Interviewer: The target is an IS6 family transposase from the TACK group, possibly just one domain of it: MKIVLESRYRRCIAIDETKLKVKKTVVYVWSAVDVDSSELLVLEASYGRSCLNKLKFIKKVLKLCLNKPKIIVDRSP

The starting minibinder is: MEEEIKKEIIKILEEFKKQFNIKKERLKELGGEEAKEVIKFADRIFERIEAHAAEGDLRSLKSAYSAALDLMNFLIFILKVLEEEEQ

The two are predicted to dock like this:
């Protein structure tokens, strides 16, 4: 049986982009949290922070929403 | 059927906890002091997973399960980064 997170009405999603240095390599970590439920919706890492990386991440988040939520974006230096 | 799903998720999360600890030890082996930030980040995500699992309702357990899959994939990705730097 496959267990999946359900798509829901979501008022506000907090998206975080964190830069982590792993020895010589810089990695970017993306997370999205439903502000009301505290559910972690998506967590993933990539080598880049291109528009394509951001778009792919946002698409995953929106698949878990029945509506267009308010997006709050926070970036780490 | 709902109780069966809850039991299945709980069982998976117990195994996840074991695998999480194994992956953290491997991170320490490969990254040493330089893995501290990654481990700190991973521990914060794990705390969120544990909090949702403790709620015990199906929605919270599904949230914990989904987050656990993402955290495991994250750790695997970081380990690959570290292993490639060994080359």
């Amino acid at each position: 049986m496959k267990i999946v997170l359900e798509s829901r009405y979501r008022r506000c999603i907090a998206i975080d982009e964190t830069k982590l240095k792993v020895k010589k390599t810089v990695v970017y970590v993306w997370s999205a949290v439903d502000v009301d439920s505290s559910e972690l919706l998506v967590l993933e890492a990539s080598y880049g922070r291109s528009c394509l990386n951001k778009l792919k991440f946002i698409k995953k988040v929106l698949k878990l929403c029945l509506n267009k939520p308010k997006i709050i974006v926070d970036r780490s230096p | 059927m709902e109780e069966e799903i809850k039991k299945e998720i709980i069982k998976i999360l117990e195994e996840f906890k074991k695998q999480f600890n194994i992956k953290k030890e491997r991170l320490k082996e490969l990254g040493g002091e330089e893995a501290k930030e990654v481990i700190k980040f991973a521990d914060r995500i794990f705390e969120r997973i544990e909090a949702h699992a403790a709620e015990g309702d199906l929605r919270s357990l599904k949230s914990a399960y989904s987050a656990a899959l993402d955290l495991m994939n994250f750790l695997i990705f970081i380990l690959k980064v570290l292993e490639e730097e060994e080359q």

Designer: All structures and binding effects here are predicted by a model, and none is an experimental result.

Interviewer: What does p.Lys7Glu/p.His52Ser/p.Phe74Leu/p.Glu83Lys do to the binder?

Designer: The predicted effect is neutral, so the start remains the working design. In helix 3, Leu74 covers the same target strand residues as phenylalanine: Val29, Leu43 and Ala45. This greasy patch apparently accepts either. In helix 2, Ser52 gives up histidine's contacts with target Ser38 and Glu39. Binder positions 7 and 83 make no lasting contact.

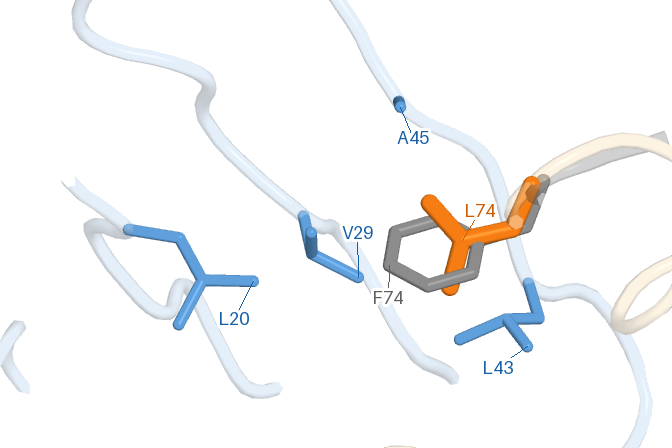
The p.Phe74Leu change near target Val29, Leu43 and Ala45, with the old side chain gray, the new one orange and target residues blue. Each close-up shows one of several predicted models, with close polar atoms joined by dashes; a bond that most other predictions lack is treated as absent in the text.

Interviewer: And p.Glu34Asp/p.Lys62Arg/p.Ala67Met?

Designer: It comes out far behind in the prediction and is dropped. Binder Arg62 still touches target Ile3 but loses lysine's salt bridge to target Glu6. Met67 meets target Leu40 as alanine does, though its bulk may fit poorly, and Asp34 stays against target Lys23. No single change can be blamed.

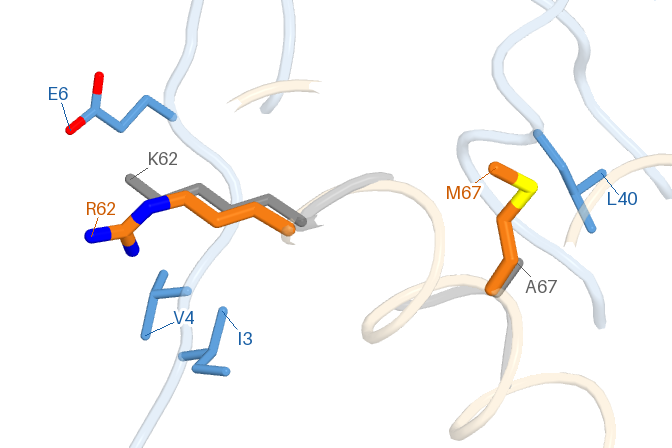
The p.Lys62Arg/p.Ala67Met changes with target Ile3, Glu6 and Leu40.

Interviewer: What about p.Glu34Gln/p.Phe41Trp/p.Arg59Trp/p.Phe77Trp?

Designer: This variant is much less likely to bind, by the model. Binder Trp59 spreads over target Leu5, Glu6, Arg8 and Glu39, Trp41 adds target Leu20, and Gln34 hydrogen-bonds to the target's Lys23 backbone. But Trp77 loses target Ser46, and binder Glu85 loses its backbone bonds to target Lys24 and Thr25. Three bulky rings may disturb the fit.

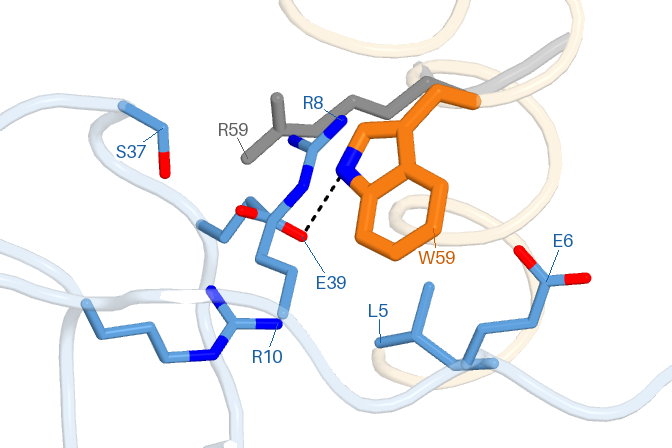
The p.Arg59Trp change among target Leu5, Glu6, Arg8 and Glu39.

Interviewer: How does p.Glu34Met/p.Arg59Tyr/p.Asp70Trp fare?

Designer: The predicted effect is strongly negative, and the binder cannot be placed reliably, so the new contacts are unknown. In the working design, Asp70 hydrogen-bonds to the target's Leu43 backbone. Tryptophan might crowd that strand, but the other changes could matter too.

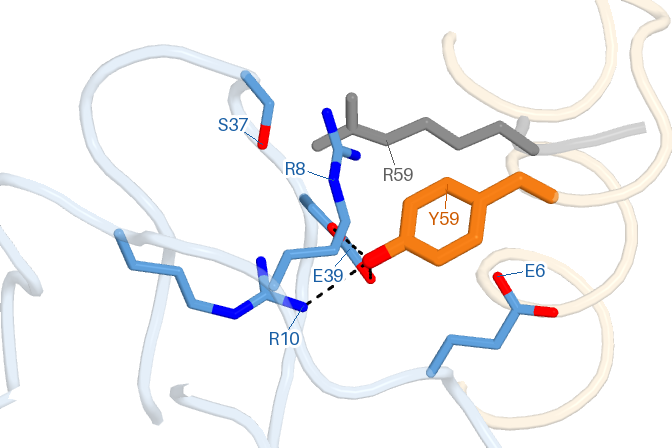
The p.Arg59Tyr change with target Glu6, Arg8, Arg10 and Glu39.

Interviewer: Take p.His52Trp/p.Arg59Asn/p.Ser63His/p.Glu86His.

Designer: It falls far behind in the prediction. Binder Asn59 loses arginine's salt bridge to target Glu39 and finds no replacement. Trp52 trades target Ser38 for Leu40, while His63 reaches target Leu5 and hydrogen-bonds to Glu39. These larger residues may crowd the target loop, since binder Ala67 loses Leu40. His86 stays clear of the target.

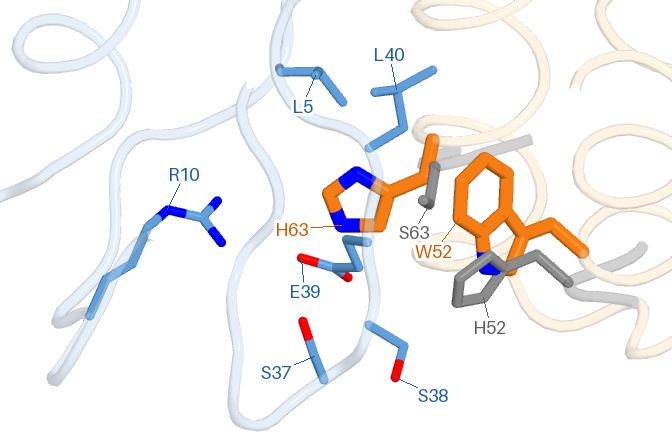
The p.His52Trp/p.Ser63His changes beside target Leu5, Glu39 and Leu40.

Interviewer: What follows from p.Glu34Asn/p.Phe41Trp/p.Arg48Gln/p.Glu86Tyr?

Designer: By the model, it is far less likely to bind, and its position on the target is uncertain. The changes remove binder Phe41, which lies on target Val29 and Leu43, and Arg48, which bonds to the target's Ser38 backbone. Both variants with Trp41 fare badly, so that ring may be too big.

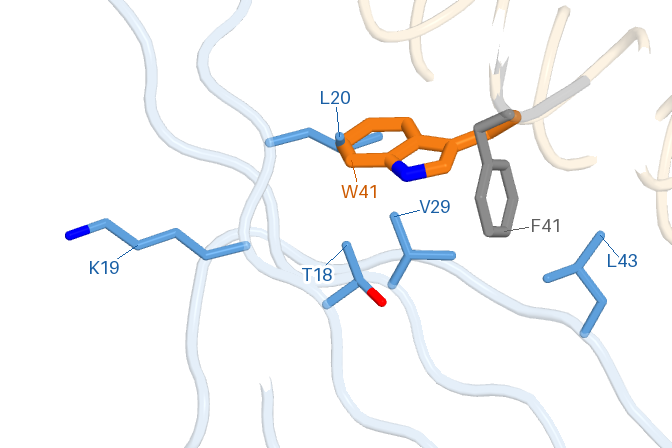
The p.Phe41Trp change near target Val29 and Leu43, with the variant overlaid on the earlier design's pose.

Interviewer: And p.His52Ala/p.Arg59Tyr/p.Tyr65His?

Designer: That comes out ahead in the prediction and becomes the working design. Binder Arg59 sits near target Arg8 and Arg10, which share its charge. Tyr59 instead rests on target Leu5, Glu6, Arg8 and Glu39, hydrogen-bonding to Arg10 and Glu39. A neutral ring with a hydroxyl plausibly suits these mixed charges, though it does not rescue the variant with Trp70. Ala52 lets go of the target, His65 keeps target Ile3, and binder Lys62 gains a bond to the target's Val4 backbone. The credit belongs to the set.

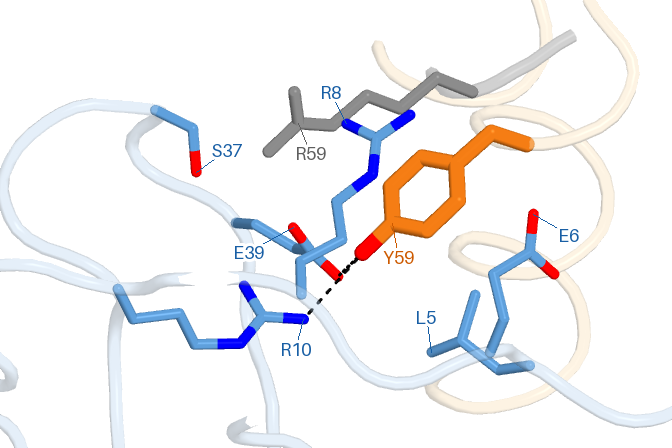
The p.Arg59Tyr change among target Leu5, Glu6, Arg8, Arg10 and Glu39.

Interviewer: What does p.Leu30Asn/p.Glu34Asp/p.Phe41Leu/p.Glu85Asp do?

Designer: The prediction is about level, so none is kept. Binder Asn30 retains the bond to target Lys23, which needs only the binder's backbone. Asp34 bonds to that lysine's backbone, and the shorter Asp85 still bonds to target Lys24 and Thr25. Leu41 keeps target Val29 but loses Leu43.

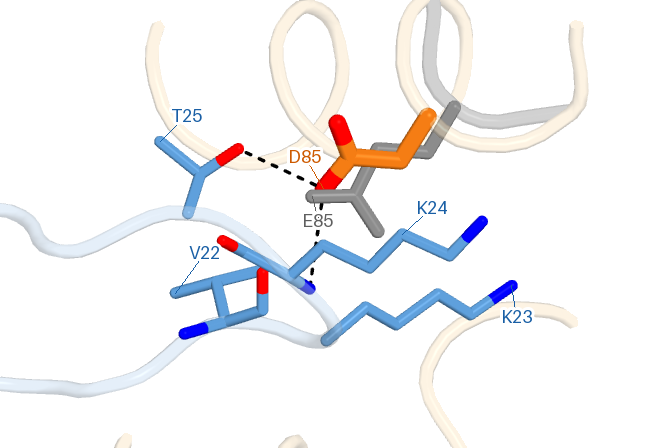
The p.Glu85Asp change beside target Lys23, Lys24 and Thr25.

Interviewer: How about p.Ile5Gly/p.Arg48Lys/p.His65Phe?

Designer: The predicted effect is negative. Binder Gly5 loses target Met1, and glycine tends to weaken helices. Lys48 only grazes target Ser38, giving up arginine's backbone bond and its contact with target Val33. Phe65 keeps target Ile3, but binder Lys62 loses the target's Val4 and Leu5.

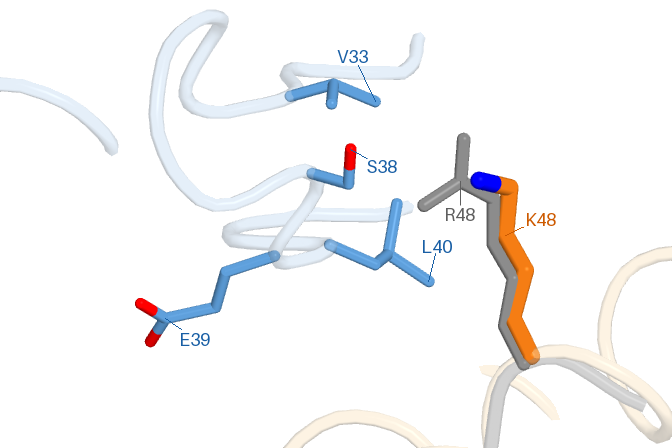
The p.Arg48Lys change near target Val33 and Ser38.

Interviewer: Now p.Glu34Asp/p.Ser66Val/p.Ile78Thr.

Designer: It trails far behind in the prediction. Binder Ile78 leans on target Val22, which the smaller, polar threonine scarcely reaches. Val66 gains target Leu5, and Asp34 stays on target Lys23. Since Asp34 also appears in a neutral variant, the other two changes are likelier causes.

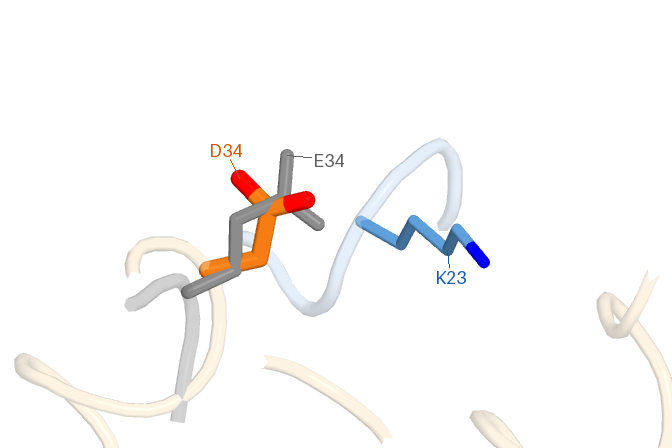
The p.Glu34Asp change next to target Lys23.

Interviewer: What happens with p.Ala35Gly/p.Lys62Ala/p.Asp70Gln?

Designer: Binding is much less likely, by the model. Binder Ala62 loses lysine's salt bridge to target Glu6 and its bond to target Val4. Gln70 keeps the bond to the target's Leu43 backbone and adds one to Leu41. Gly35 makes no steady contact but may loosen helix 2. As with Arg62, a lost salt bridge accompanies a large setback.

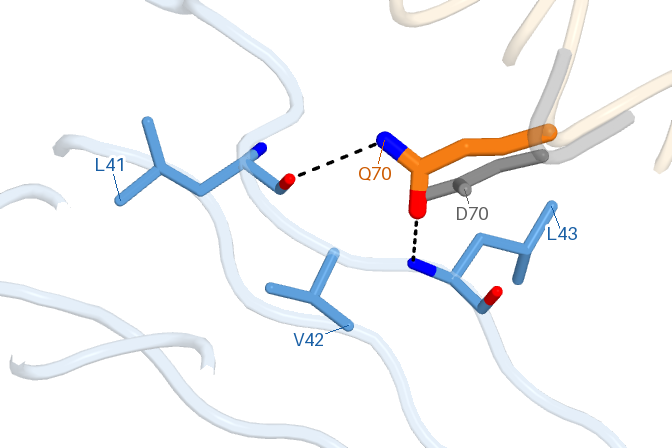
The p.Asp70Gln change along target Leu41, Val42 and Leu43.

Interviewer: And p.Ile12Arg/p.Phe41Tyr/p.Glu55Lys/p.Leu79Ile?

Designer: The predicted effect is positive, and this is the new working design. In helix 1, Ile12 only brushes target Ile3, whereas the longer Arg12 packs against it and hydrogen-bonds to the target's Met1 backbone. Tyr41 preserves phenylalanine's contacts with target Val29 and Leu43. Lys55 grazes target Ser37, and Ile79 has no steady partner. Arg12's reach may explain the gain, but it is not tested alone.

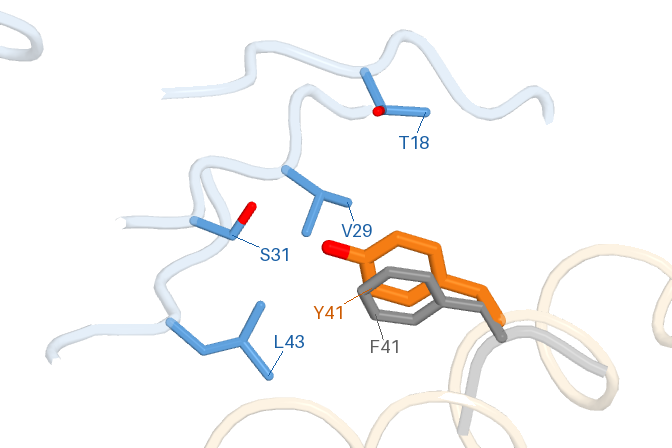
The p.Phe41Tyr change by target Val29 and Leu43.

Interviewer: Consider p.Tyr59Asp/p.Ala67Leu/p.Phe74Met.

Designer: This comes out behind in the prediction. Binder Asp59 forms a salt bridge with target Arg8, but sits near the target's negative Glu6 and loses tyrosine's hydrogen bonds. Either charge here apparently meets some repulsion. Leu67 and Met74 keep their predecessors' target partners, though extra bulk at 67 may also cost something.

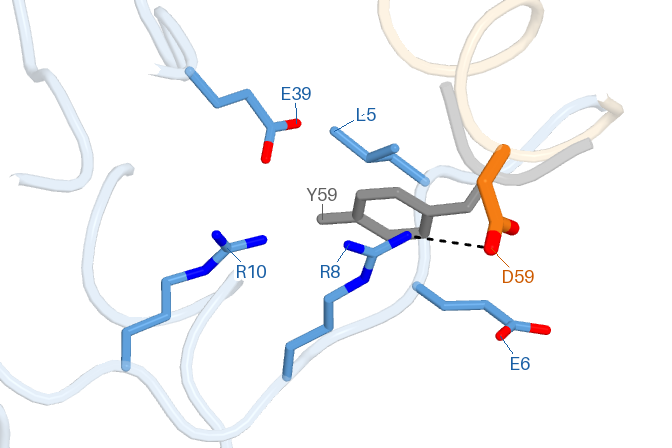
The p.Tyr59Asp change with target Glu6, Arg8, Arg10 and Glu39.

Interviewer: What of p.His65Tyr/p.Asp70Met/p.Glu85Ser?

Designer: The model rates it less likely to bind. Binder Met70 lies along target Leu40 through Leu43 but loses the backbone hydrogen bond. Ser85 seems too short to bond to target Lys24 and Thr25. Tyr65 keeps target Ile3, while binder Lys62 loses its links to target Val4 and Glu6. Broader packing apparently cannot offset these polar losses.

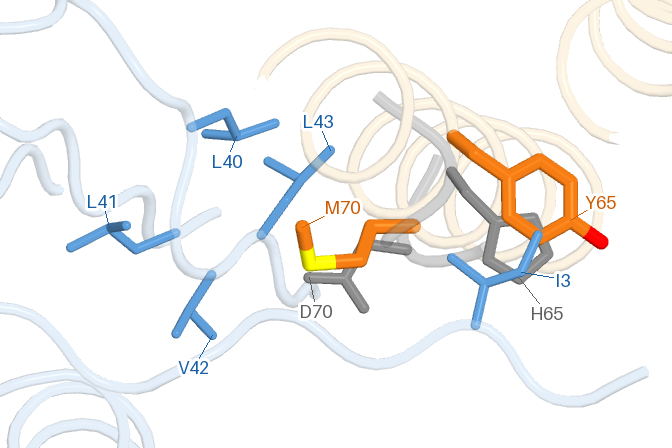
The p.Asp70Met/p.His65Tyr changes with target Ile3 and Leu40 through Leu43.

Interviewer: And p.Ile5Arg/p.Ile10Arg/p.Val81Ile?

Designer: The predicted effect is negligible, and the working design stands. Binder Ile81 adds target Val22 to valine's partners, Thr25 and Tyr47, so there seems to be room for it. Like the isoleucines they replace, Arg5 only skims target Met1 and Arg10 makes no lasting contact.

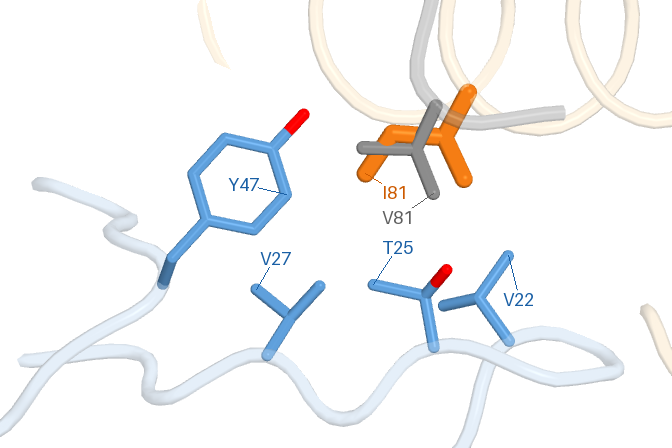
The p.Val81Ile change among target Val22, Thr25 and Tyr47.

Interviewer: How does p.Arg44Ser/p.Asp70Gln/p.Leu71Ala/p.Val81Ile compare?

Designer: It comes out roughly even in the prediction and is not adopted. Binder Gln70 again bonds to the target backbone at Leu41 and Leu43, suggesting that its earlier setback owes more to Ala62 or Gly35. Ala71 largely gives up leucine's contact with target Leu43, Ile81 keeps target Thr25 and Tyr47, and position 44 stays off the interface.

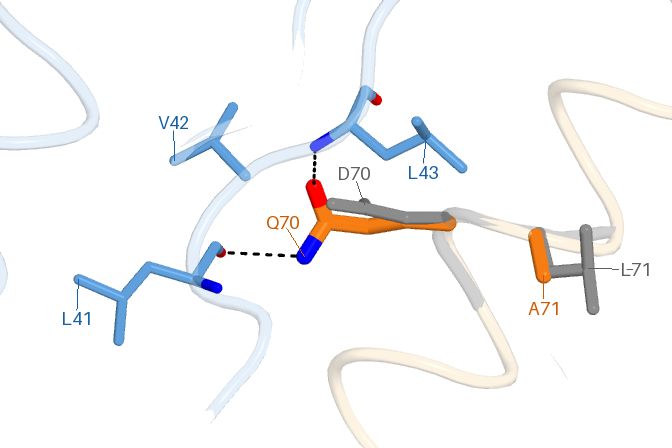
The p.Asp70Gln/p.Leu71Ala changes beside target Leu41, Val42 and Leu43.

Interviewer: What about p.Tyr41Met/p.Arg48Pro/p.Phe77Trp/p.Leu82Tyr?

Designer: It is about as likely to bind, by the model, so nothing is carried forward. Binder Trp77 and Tyr82 keep the old target contacts, and Met41 trades target Leu43 for Thr18. Pro48 loses arginine's packing and its bond to target Ser38, and proline usually disrupts helices. The contacts do not explain why this is tolerated.

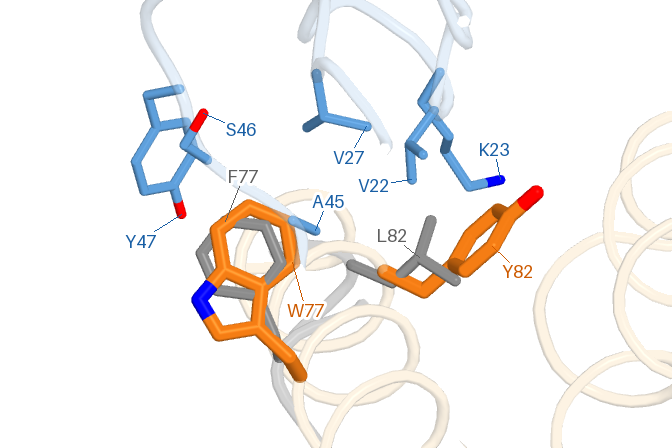
The p.Phe77Trp/p.Leu82Tyr changes with target Val22, Lys23, Val27 and Tyr47.

Interviewer: Which design is best overall?

Designer: The one carrying p.Ile12Arg/p.Phe41Tyr/p.His52Ala/p.Glu55Lys/p.Arg59Tyr/p.Tyr65His/p.Leu79Ile. It comes out ahead of the start in the prediction, with a confidently modelled interface: MEEEIKKEIIKRLEEFKKQFNIKKERLKELGGEEAKEVIKYADRIFERIEAAAAKGDLYSLKSAHSAALDLMNFLIFIIKVLEEEEQ

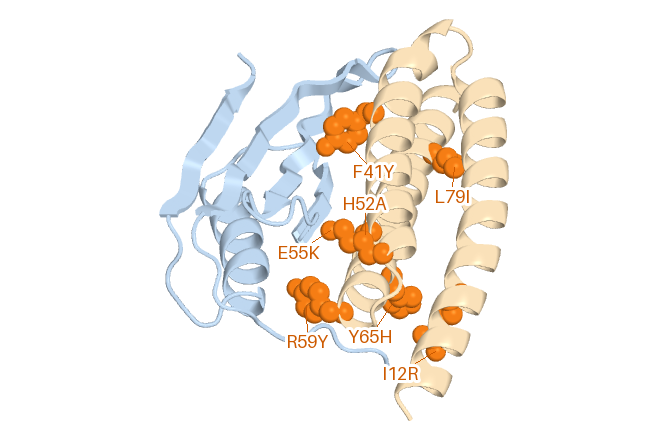
The final complex, with the target pale blue, the binder pale orange and side chains differing from the start as orange spheres.

Interviewer: What does this target want from a binder?

Designer: The predictions favor hydrophobic cover for its strands: binder Tyr41 and Phe74 over target Val29 and Leu43, Phe77 over target Val27 and Tyr47, and Ile78 and Leu82 against target Val22. Leucine is tolerated at 41 and 74.

Around that, they favor well-placed polar groups on the binder: tyrosine at 59 among the target's mixed charges, lysine at 62 for target Glu6, aspartate or glutamine at 70 for the strand backbone, and glutamate or aspartate at 85 for target Lys24 and Thr25. Arginine at 12 may help hold the target's N-terminus. Binder His52 appears dispensable, and the evidence on Arg48 is mixed.

They disfavor tryptophan at binder position 41, a charge at 59, replacing Lys62, enlarging Ala67, putting a hydrophobic residue at 70, and shrinking 78 or 85 to a small polar residue. Every step combines several changes, so each preference remains an inference.